# Nanobody replacements against YolD-like protein

Target, YolD-like protein: MENQSWGTPKIEGRGMVKWQPFASLPEQFIGISEMINDLNKVPKPIVSEDMWEQIERGLIHSMQTHEEILISYYRDGLIHDMYINVQHIEPMLKTIYCTDAFGLNTEFKFDELINMY

Starting nanobody, numbered sequentially along the chain: EVQLVESGGGLVQAGGSLRLSCAASGSIGLLNVMGWYRQAPGKQRVVVASITYGGSTNYSNSVKGRFTISRDNAKNTVYLQMNSLKPEDTAVYYCWLDTFPPTDYWGQGTQVTVSS

Folding the sequences together gives this model.
């Protein structure tokens, strides 16, 4: 769904309509938040072969140099951006182990990655 | 499109050795896993051994100490050295490649038969 809101951005993790007021309410509003997220969901983007090569190189570069990289990933129907530092890549588990901007552990499956900046 | 070409199967007496080879054609990238599965008659295909691009290996318990997996990254080729073969190792052995992005490729299989 394309949404050019009237001063309200799409729900992409930030904005006045990220539904923080709804999330502060108990379980009666959890269903409303999920319903709004469903309206903003997009199909998984098709990632070009050139982009896959760029992602692969960027992941290896971040792991070797300890440099932060900016990625986009697709999860639960939504596209997210995140700065990460790659700590370990485990091809047997198809998993990339990272730290986020706060130093907290996070991980991605290979097939969740769709872009690298 | 990647193609896997296996060789090295055959008939061998128990206690003998065979070496399987599998070459991948085309570009397979860096973050890949190569390995071997086998399928005995009437059974499901199961993992035998795997090796990452960086050389990390994994073996099923039934082959540890007898089989050795290795790879030559310049040739995109994986090898399985099978020593101390037993009749229960009789199976069709399939070369396997898993790439980044995740896509499984399979060889056509090579028969290994271990006679008593």
């Amino acid at each position: 769904m394309e949404n050019q809101s009237w001063g309200t951005p799409k729900i992409e993790g930030r904005g006045m309509v990220k539904w923080q007021p709804f999330a502060s309410l108990p379980e009666q509003f959890i269903g409303i938040s999920e319903m709004i997220n469903d309206l903003n969901k997009v199909p998984k983007p098709i990632v070009s072969e050139d982009m896959w090569e760029q992602i692969e190189r960027g992941l290896i570069h971040s792991m070797q140099t300890h440099e932060e990289i900016l990625i986009s990933y697709y999860r639960d129907g939504l596209i997210h951006d995140m700065y990460i530092n790659v700590q370990h890549i485990e091809p047997m588990l198809k998993t990339i182990y990272c730290t986020d901007a706060f130093g907290l552990n996070t991980e991605f499956k290979f097939d969740e990655l769709i872009n690298m900046y | 499109e990647v193609q896997l070409v296996e060789s090295g199967g055959g008939l061998v007496q128990a206690g003998g050795s065979l070496r399987l080879s599998c070459a991948a054609s085309g570009s397979i990238g860096l973050l890949n896993v190569m390995g071997w599965y086998r399928q005995a008659p009437g059974k499901q295909r199961v993992v035998v051994a795997s090796i990452t691009y960086g050389g990390s290996t994994n073996y099923s318990n039934s082959v540890k100490g007898r089989f050795t997996i290795s790879r030559d990254n310049a040739k995109n080729t994986v090898y399985l050295q099978m020593n101390s073969l037993k009749p229960e190792d009789t199976a069709v052995y399939y070369c396997w490649l898993d790439t980044f992005p995740p896509t499984d490729y399979w060889g056509q299989g090579t028969q290994v038969t271990v006679s008593s």

All structures here are computer models, and the binding effects estimated from them have not been tested by experiment.

## p.Tyr53Gly

The p.Tyr53Gly replacement in CDR2 is predicted to leave binding essentially unchanged. Tyr53 rests against target Pro91, whereas glycine makes no lasting contact. The ring seems dispensable, perhaps because binder Val33 and Thr52 also cover that proline. The starting design remains the current lead.

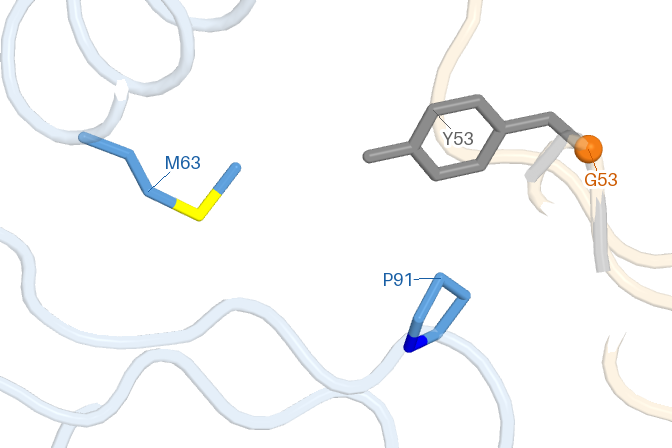
Close-up of p.Tyr53Gly, with the old side chain in gray, the new residue in orange, and target Met63 and Pro91 in blue. The close-ups each come from a single predicted structure, whose polar contacts are dashed; some don't hold up in repeat predictions, and the text doesn't count them.

## p.Leu31Phe

In CDR1, p.Leu31Phe is predicted to diminish binding sharply. Leu31 lies against target Glu56, Ile60 and Ile89 and forms a backbone hydrogen bond to Glu56. The mutant cannot be placed reliably on the target and is dropped. A rigid aromatic ring may suit this largely aliphatic patch less well than leucine does.

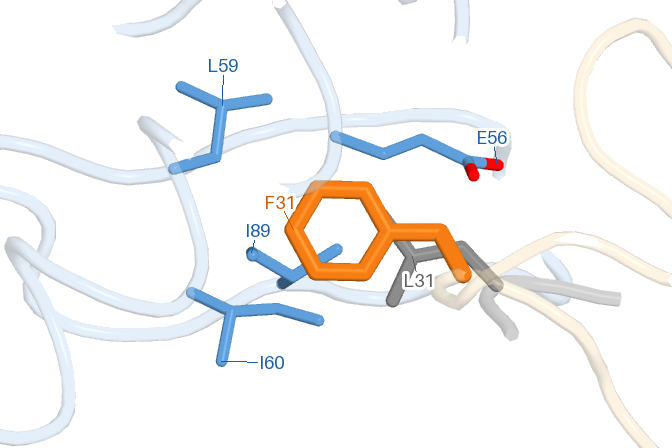
Position 31 in p.Leu31Phe, with target Glu56, Leu59, Ile60 and Ile89.

## p.Asp98Gly

The CDR3 replacement p.Asp98Gly is predicted to boost binding. Asp98 leans on target Lys94 and forms a salt bridge with it; glycine does neither. Instead, binder Asp104 pairs with Lys94, and Trp96 meets target Met92. Binder Leu30 stops packing against target Glu56, and Thr52 leaves Met92. A more flexible loop may settle better while another acid satisfies the lysine. This mutant becomes the current lead.

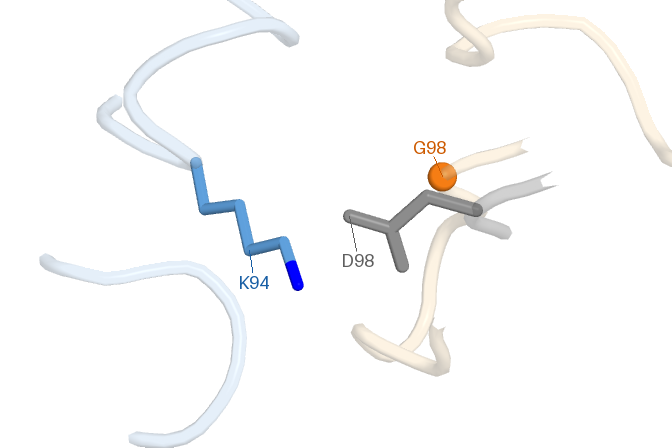
The p.Asp98Gly replacement beside target Lys94.

## p.Leu30Gly

Binding is predicted to diminish with p.Leu30Gly. This CDR1 position keeps its backbone hydrogen bond to target Glu56 but no longer touches target Ile60. The lost hydrophobic contact, together with glycine's greater backbone freedom, probably accounts for the cost. Leu30 stays.

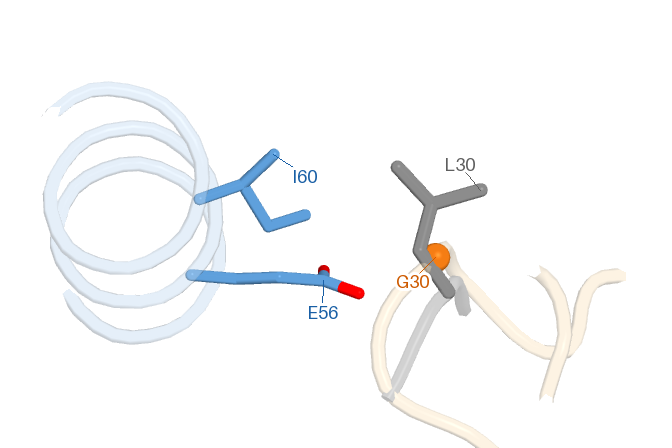
Target Glu56 and Ile60 around p.Leu30Gly.

## p.Leu30Phe/p.Asn32Met

Together, p.Leu30Phe and p.Asn32Met are predicted to diminish binding. Phe30 preserves both the backbone bond to target Glu56 and the contact with Ile60, while Met32, like the asparagine, only grazes target Pro91. These contacts do not explain the decline, and neither CDR1 replacement can be singled out. Both are discarded.

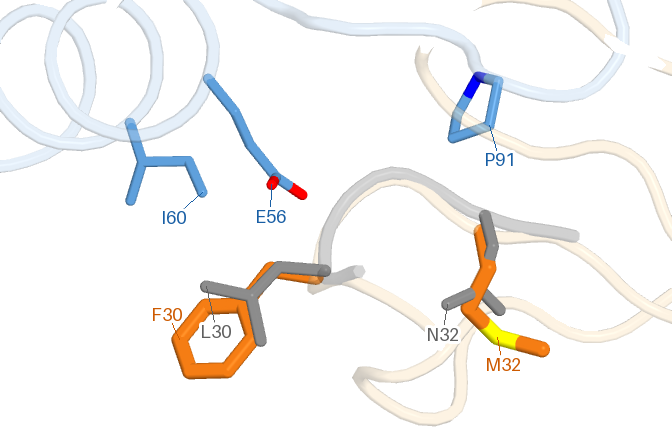
The p.Leu30Phe/p.Asn32Met pair, with target Glu56, Ile60 and Pro91.

## p.Leu30Ala/p.Asp104Leu

The p.Leu30Ala/p.Asp104Leu mutant is predicted to diminish binding greatly, and it yields no dependable model of the complex. Alanine shortens the side chain that reaches target Ile60, and leucine removes the charge that pairs with target Lys94. With glycine at binder position 98, no acid remains at either CDR3 position seen to engage that lysine. Either loss could matter, and the current lead stands.

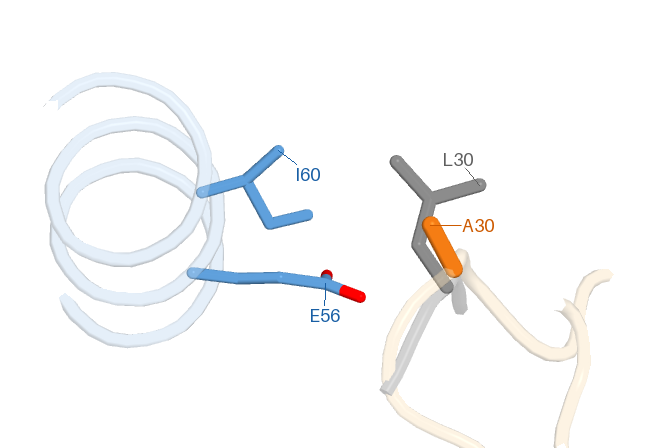
The p.Leu30Ala replacement, with target Glu56 and Ile60.

## p.Gly29Tyr

Introducing p.Gly29Tyr into CDR1 is predicted to diminish binding. Gly29 hardly reaches target Glu56, while tyrosine spreads across target Trp52, Glu53 and Glu56. The added contact does not account for the result. Possibly the loop needs a backbone shape that favors glycine, or the ring shields acidic groups from water. Gly29 is retained.

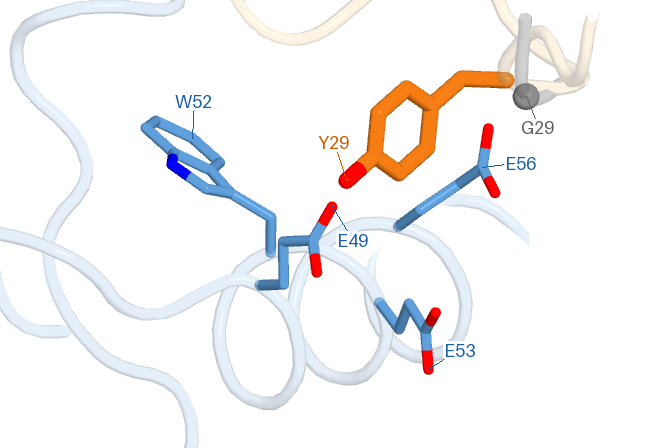
Close-up of p.Gly29Tyr with target Glu49, Trp52, Glu53 and Glu56.

## p.Val33Leu

The p.Val33Leu replacement is predicted to diminish binding severely. Val33, in CDR1, sits against Pro91 and Met92 in a target loop, and with leucine the binder has no clear placement. Both side chains are hydrophobic, so the likely issue is shape: this spot may have room only for something as compact as valine. The mutant is set aside.

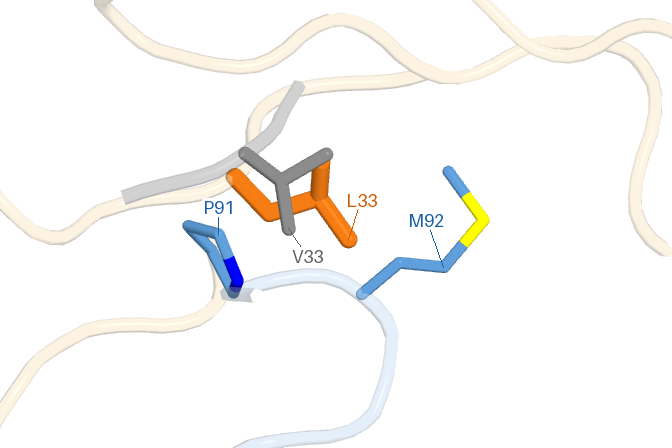
The p.Val33Leu replacement next to target Pro91 and Met92.

## p.Pro101Ala

With p.Pro101Ala in CDR3, the change is predicted to boost binding. Alanine keeps the proline's contact with target Trp52, and binder Pro102 trades target Phe110 for that same tryptophan. Binder Thr52 shifts from target Pro91 to Met92, which binder Trp96 leaves. Removing one of two consecutive prolines may let the loop fit more comfortably against the indole ring. The current lead now carries Gly98 and Ala101.

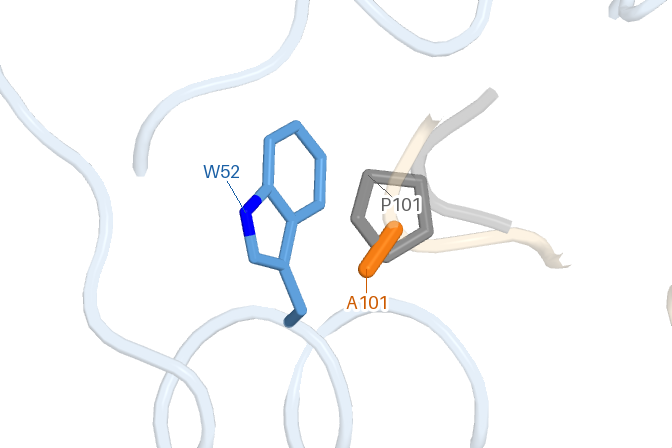
Target Trp52 beside p.Pro101Ala.

## p.Ser56Gly/p.Thr99Ile

Combining p.Ser56Gly in CDR2 with p.Thr99Ile in CDR3 is predicted to diminish binding substantially. Binder position 56 loses its marginal contact with target Met92. Thr99 only skims target Phe110, whereas Ile99 forms a backbone hydrogen bond to target Lys94, as does binder Ala101. Binder Trp96 takes over from Thr52 against Met92. These exchanges offer no clear reason for so large a drop, and the pair is not kept.

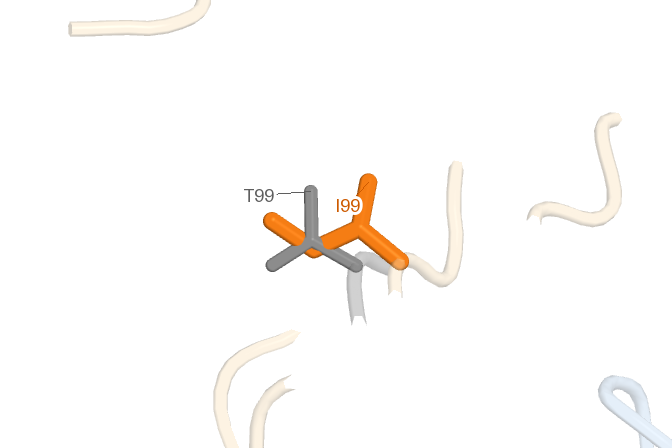
The p.Thr99Ile replacement, with no target residue near enough to draw.

## p.Thr99Ile

On its own, p.Thr99Ile is also predicted to diminish binding substantially, so it is sufficient to explain the preceding result. The backbone bonds from Ile99 and Ala101 to target Lys94 appear again, and binder Thr52 again leaves target Met92. With Gly98 next door, the loop may make those bonds only in an unfavorable shape, although the contacts cannot confirm this. The current lead is unchanged.

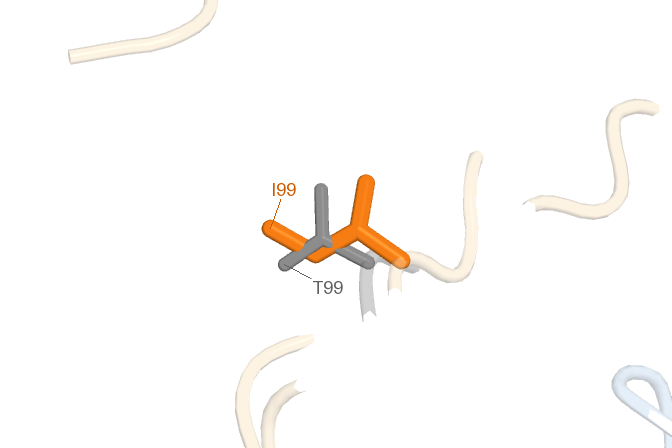
Close-up of p.Thr99Ile, without any target residue in drawing range.

## p.Leu31Asn/p.Phe100Asp

For p.Leu31Asn/p.Phe100Asp, binding is predicted to diminish drastically, and no trustworthy binding mode emerges. Leu31 normally covers target Glu56, Ile60 and Ile89, while Phe100 in CDR3 nestles among target Trp52, Ile55, Glu56, Leu59 and Phe110. Both replacements bring small polar groups to a mostly nonpolar surface, and Asp100 could also be repelled by Glu56. Their separate effects are unknown, and neither is adopted.

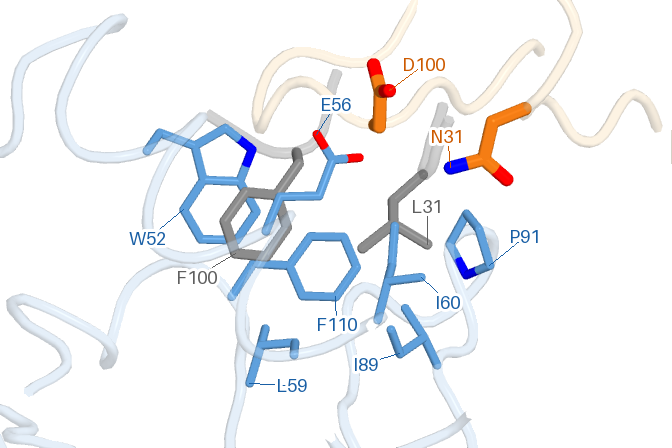
The p.Leu31Asn/p.Phe100Asp pair, with target Trp52, Glu56, Leu59, Ile60, Ile89, Pro91 and Phe110.

## p.Ser56Gly

Taken alone, p.Ser56Gly is predicted to make little difference to binding. Serine and glycine both just brush target Met92, suggesting that this CDR2 position is peripheral. It also supports attributing the earlier double mutant's decline to Ile99. The current lead keeps Ser56.

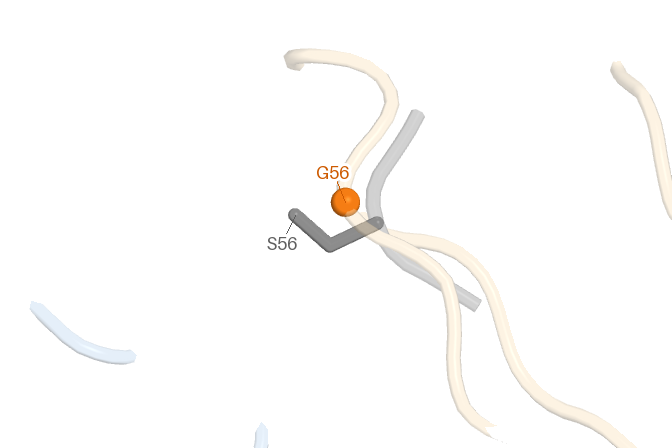
Position 56 in p.Ser56Gly, with no target residue close enough to show.

## p.Gly98Asp/p.Thr99Ile

The CDR3 pair p.Gly98Asp/p.Thr99Ile is predicted to boost binding. The restored Asp98 takes the salt bridge to target Lys94 back from binder Asp104, and Ile99 adds a backbone hydrogen bond to the same lysine. Binder Pro102 lets go of target Asp111.

Since Ile99 alone is strongly unfavorable in the same background, its effect depends on position 98. Aspartate may hold the loop so that the salt bridge and backbone bond work together. Restoring Asp98 alone is untested in this background, so the gain belongs to the pair. The mutant becomes the current lead, with Ala101 carried along.

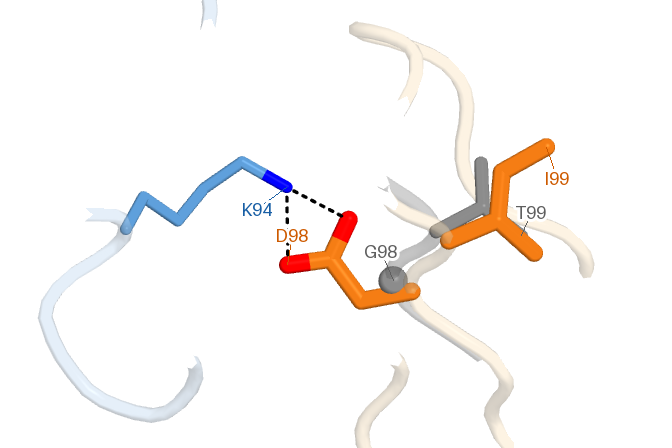
The p.Gly98Asp/p.Thr99Ile pair alongside target Lys94.

## p.Leu31Phe/p.Val33Phe

Pairing p.Leu31Phe with p.Val33Phe is predicted to diminish binding markedly. Phe31 keeps the leucine's contacts and also reaches target Phe110. Phe33 still meets target Pro91 and Met92, but binder Ser50 loses Met92. Crowding is a plausible cause, in keeping with the earlier enlargements at both positions, though the two effects cannot be separated here. Leu31 and Val33 remain.

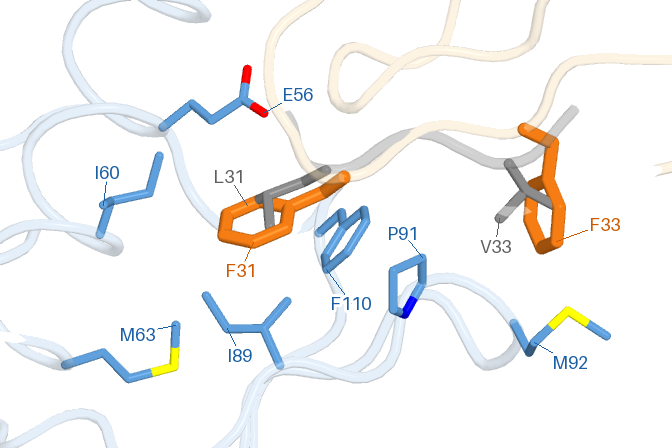
Close-up of p.Leu31Phe/p.Val33Phe with target Glu56, Ile60, Met63, Ile89, Pro91, Met92 and Phe110.

## p.Phe100Leu

The p.Phe100Leu replacement is predicted to diminish binding. Leucine still touches target Trp52, Ile55, Glu56 and Phe110 but falls short of Leu59. Hydrophobicity alone seems insufficient: the larger, flat ring probably fills this site better and suits its aromatic neighbors. Phe100 is kept.

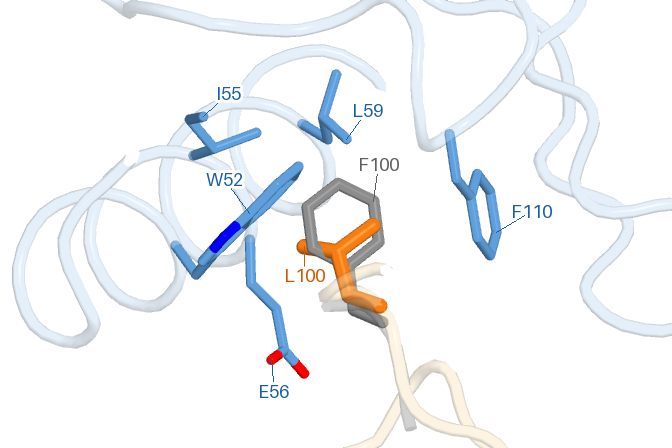
The p.Phe100Leu replacement among target Trp52, Ile55, Glu56, Leu59 and Phe110.

## p.Asp98Leu

Binding is predicted to diminish steeply with p.Asp98Leu. Leucine lies against target Pro91 and Lys94 but cannot form a salt bridge. Binder Asp104 resumes that role, while Trp96 regains target Met92 and Pro102 regains target Asp111. Meanwhile, Ile99 loses its backbone bond to Lys94, Ala101 leaves target Trp52, and binder Thr52 leaves Met92. As with Gly98, the Ile99 loop appears to fare poorly without the neighboring aspartate. The current lead retains Asp98.

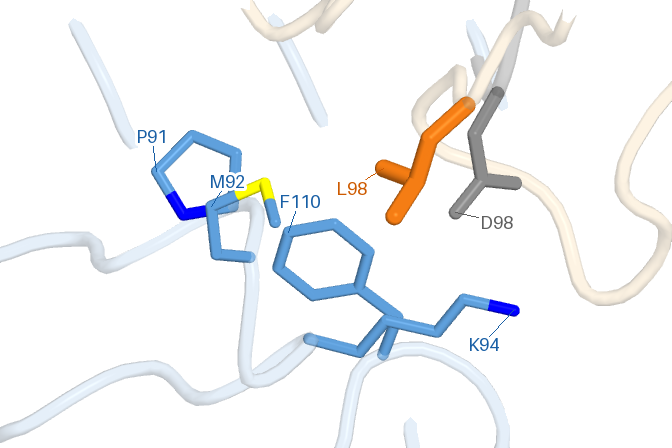
Target Pro91, Met92, Lys94 and Phe110 around p.Asp98Leu.

## p.Ile51Phe

In CDR2, p.Ile51Phe is predicted to diminish binding. Either side chain makes only glancing contact with target Met92, so the effect looks indirect. Binder Leu30 and Leu31 lose their backbone bonds to target Glu56, Leu31 picks up target Pro91, and Ser50 leaves Met92. Position 51 usually points into the nanobody's core, where extra bulk could displace the nearby loops. The replacement is not carried forward.

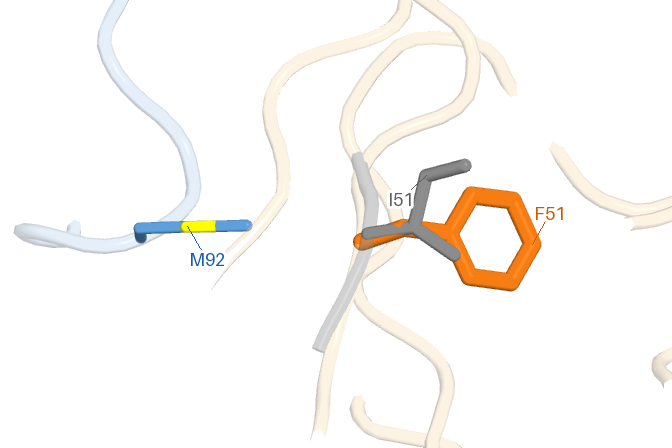
The p.Ile51Phe replacement, with target Met92.

## Resulting design

The best design overall is p.Thr99Ile/p.Pro101Ala relative to the start, with Asp98 back in place. Its interface is modeled with confidence, and the two replacements together are predicted to boost binding greatly over the starting nanobody.

Final sequence: EVQLVESGGGLVQAGGSLRLSCAASGSIGLLNVMGWYRQAPGKQRVVVASITYGGSTNYSNSVKGRFTISRDNAKNTVYLQMNSLKPEDTAVYYCWLDIFAPTDYWGQGTQVTVSS

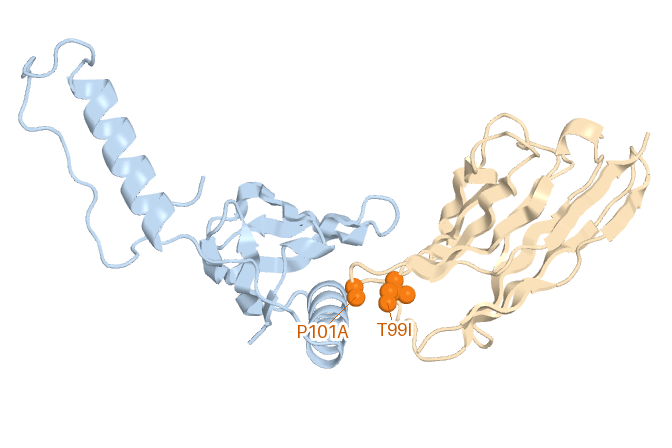
The whole final complex, with the target in pale blue, the binder in pale orange, and side chains that differ from the start as orange spheres.

## What the predictions favor

On the target's helical surface, the predictions favor an aromatic ring at binder position 100, set among target Trp52, Ile55, Glu56, Leu59 and Phe110. Beside it, alanine is preferred to proline at 101, with Ala101 and Pro102 both resting on Trp52. In CDR1, leucines at 30 and 31 cover target Ile60, Leu31 also reaches Ile89, and both backbones bond to Glu56.

Target Pro91 and Met92 favor compact partners: binder Val33 and Thr52, with Ser50 on Met92. Target Lys94 pairs with an acid in every lead, and the favored arrangement is Asp98 together with the backbone bond from Ile99. The side chains of binder Tyr53 and Ser56 appear dispensable.

The predictions disfavor added bulk at binder positions 29, 31, 33 and 51, removal of the Leu30 side chain, leucine at 100, and polar residues at 31 and 100 together. They also disfavor Ile99 next to glycine or leucine at 98, so these neighboring positions are best chosen as a pair.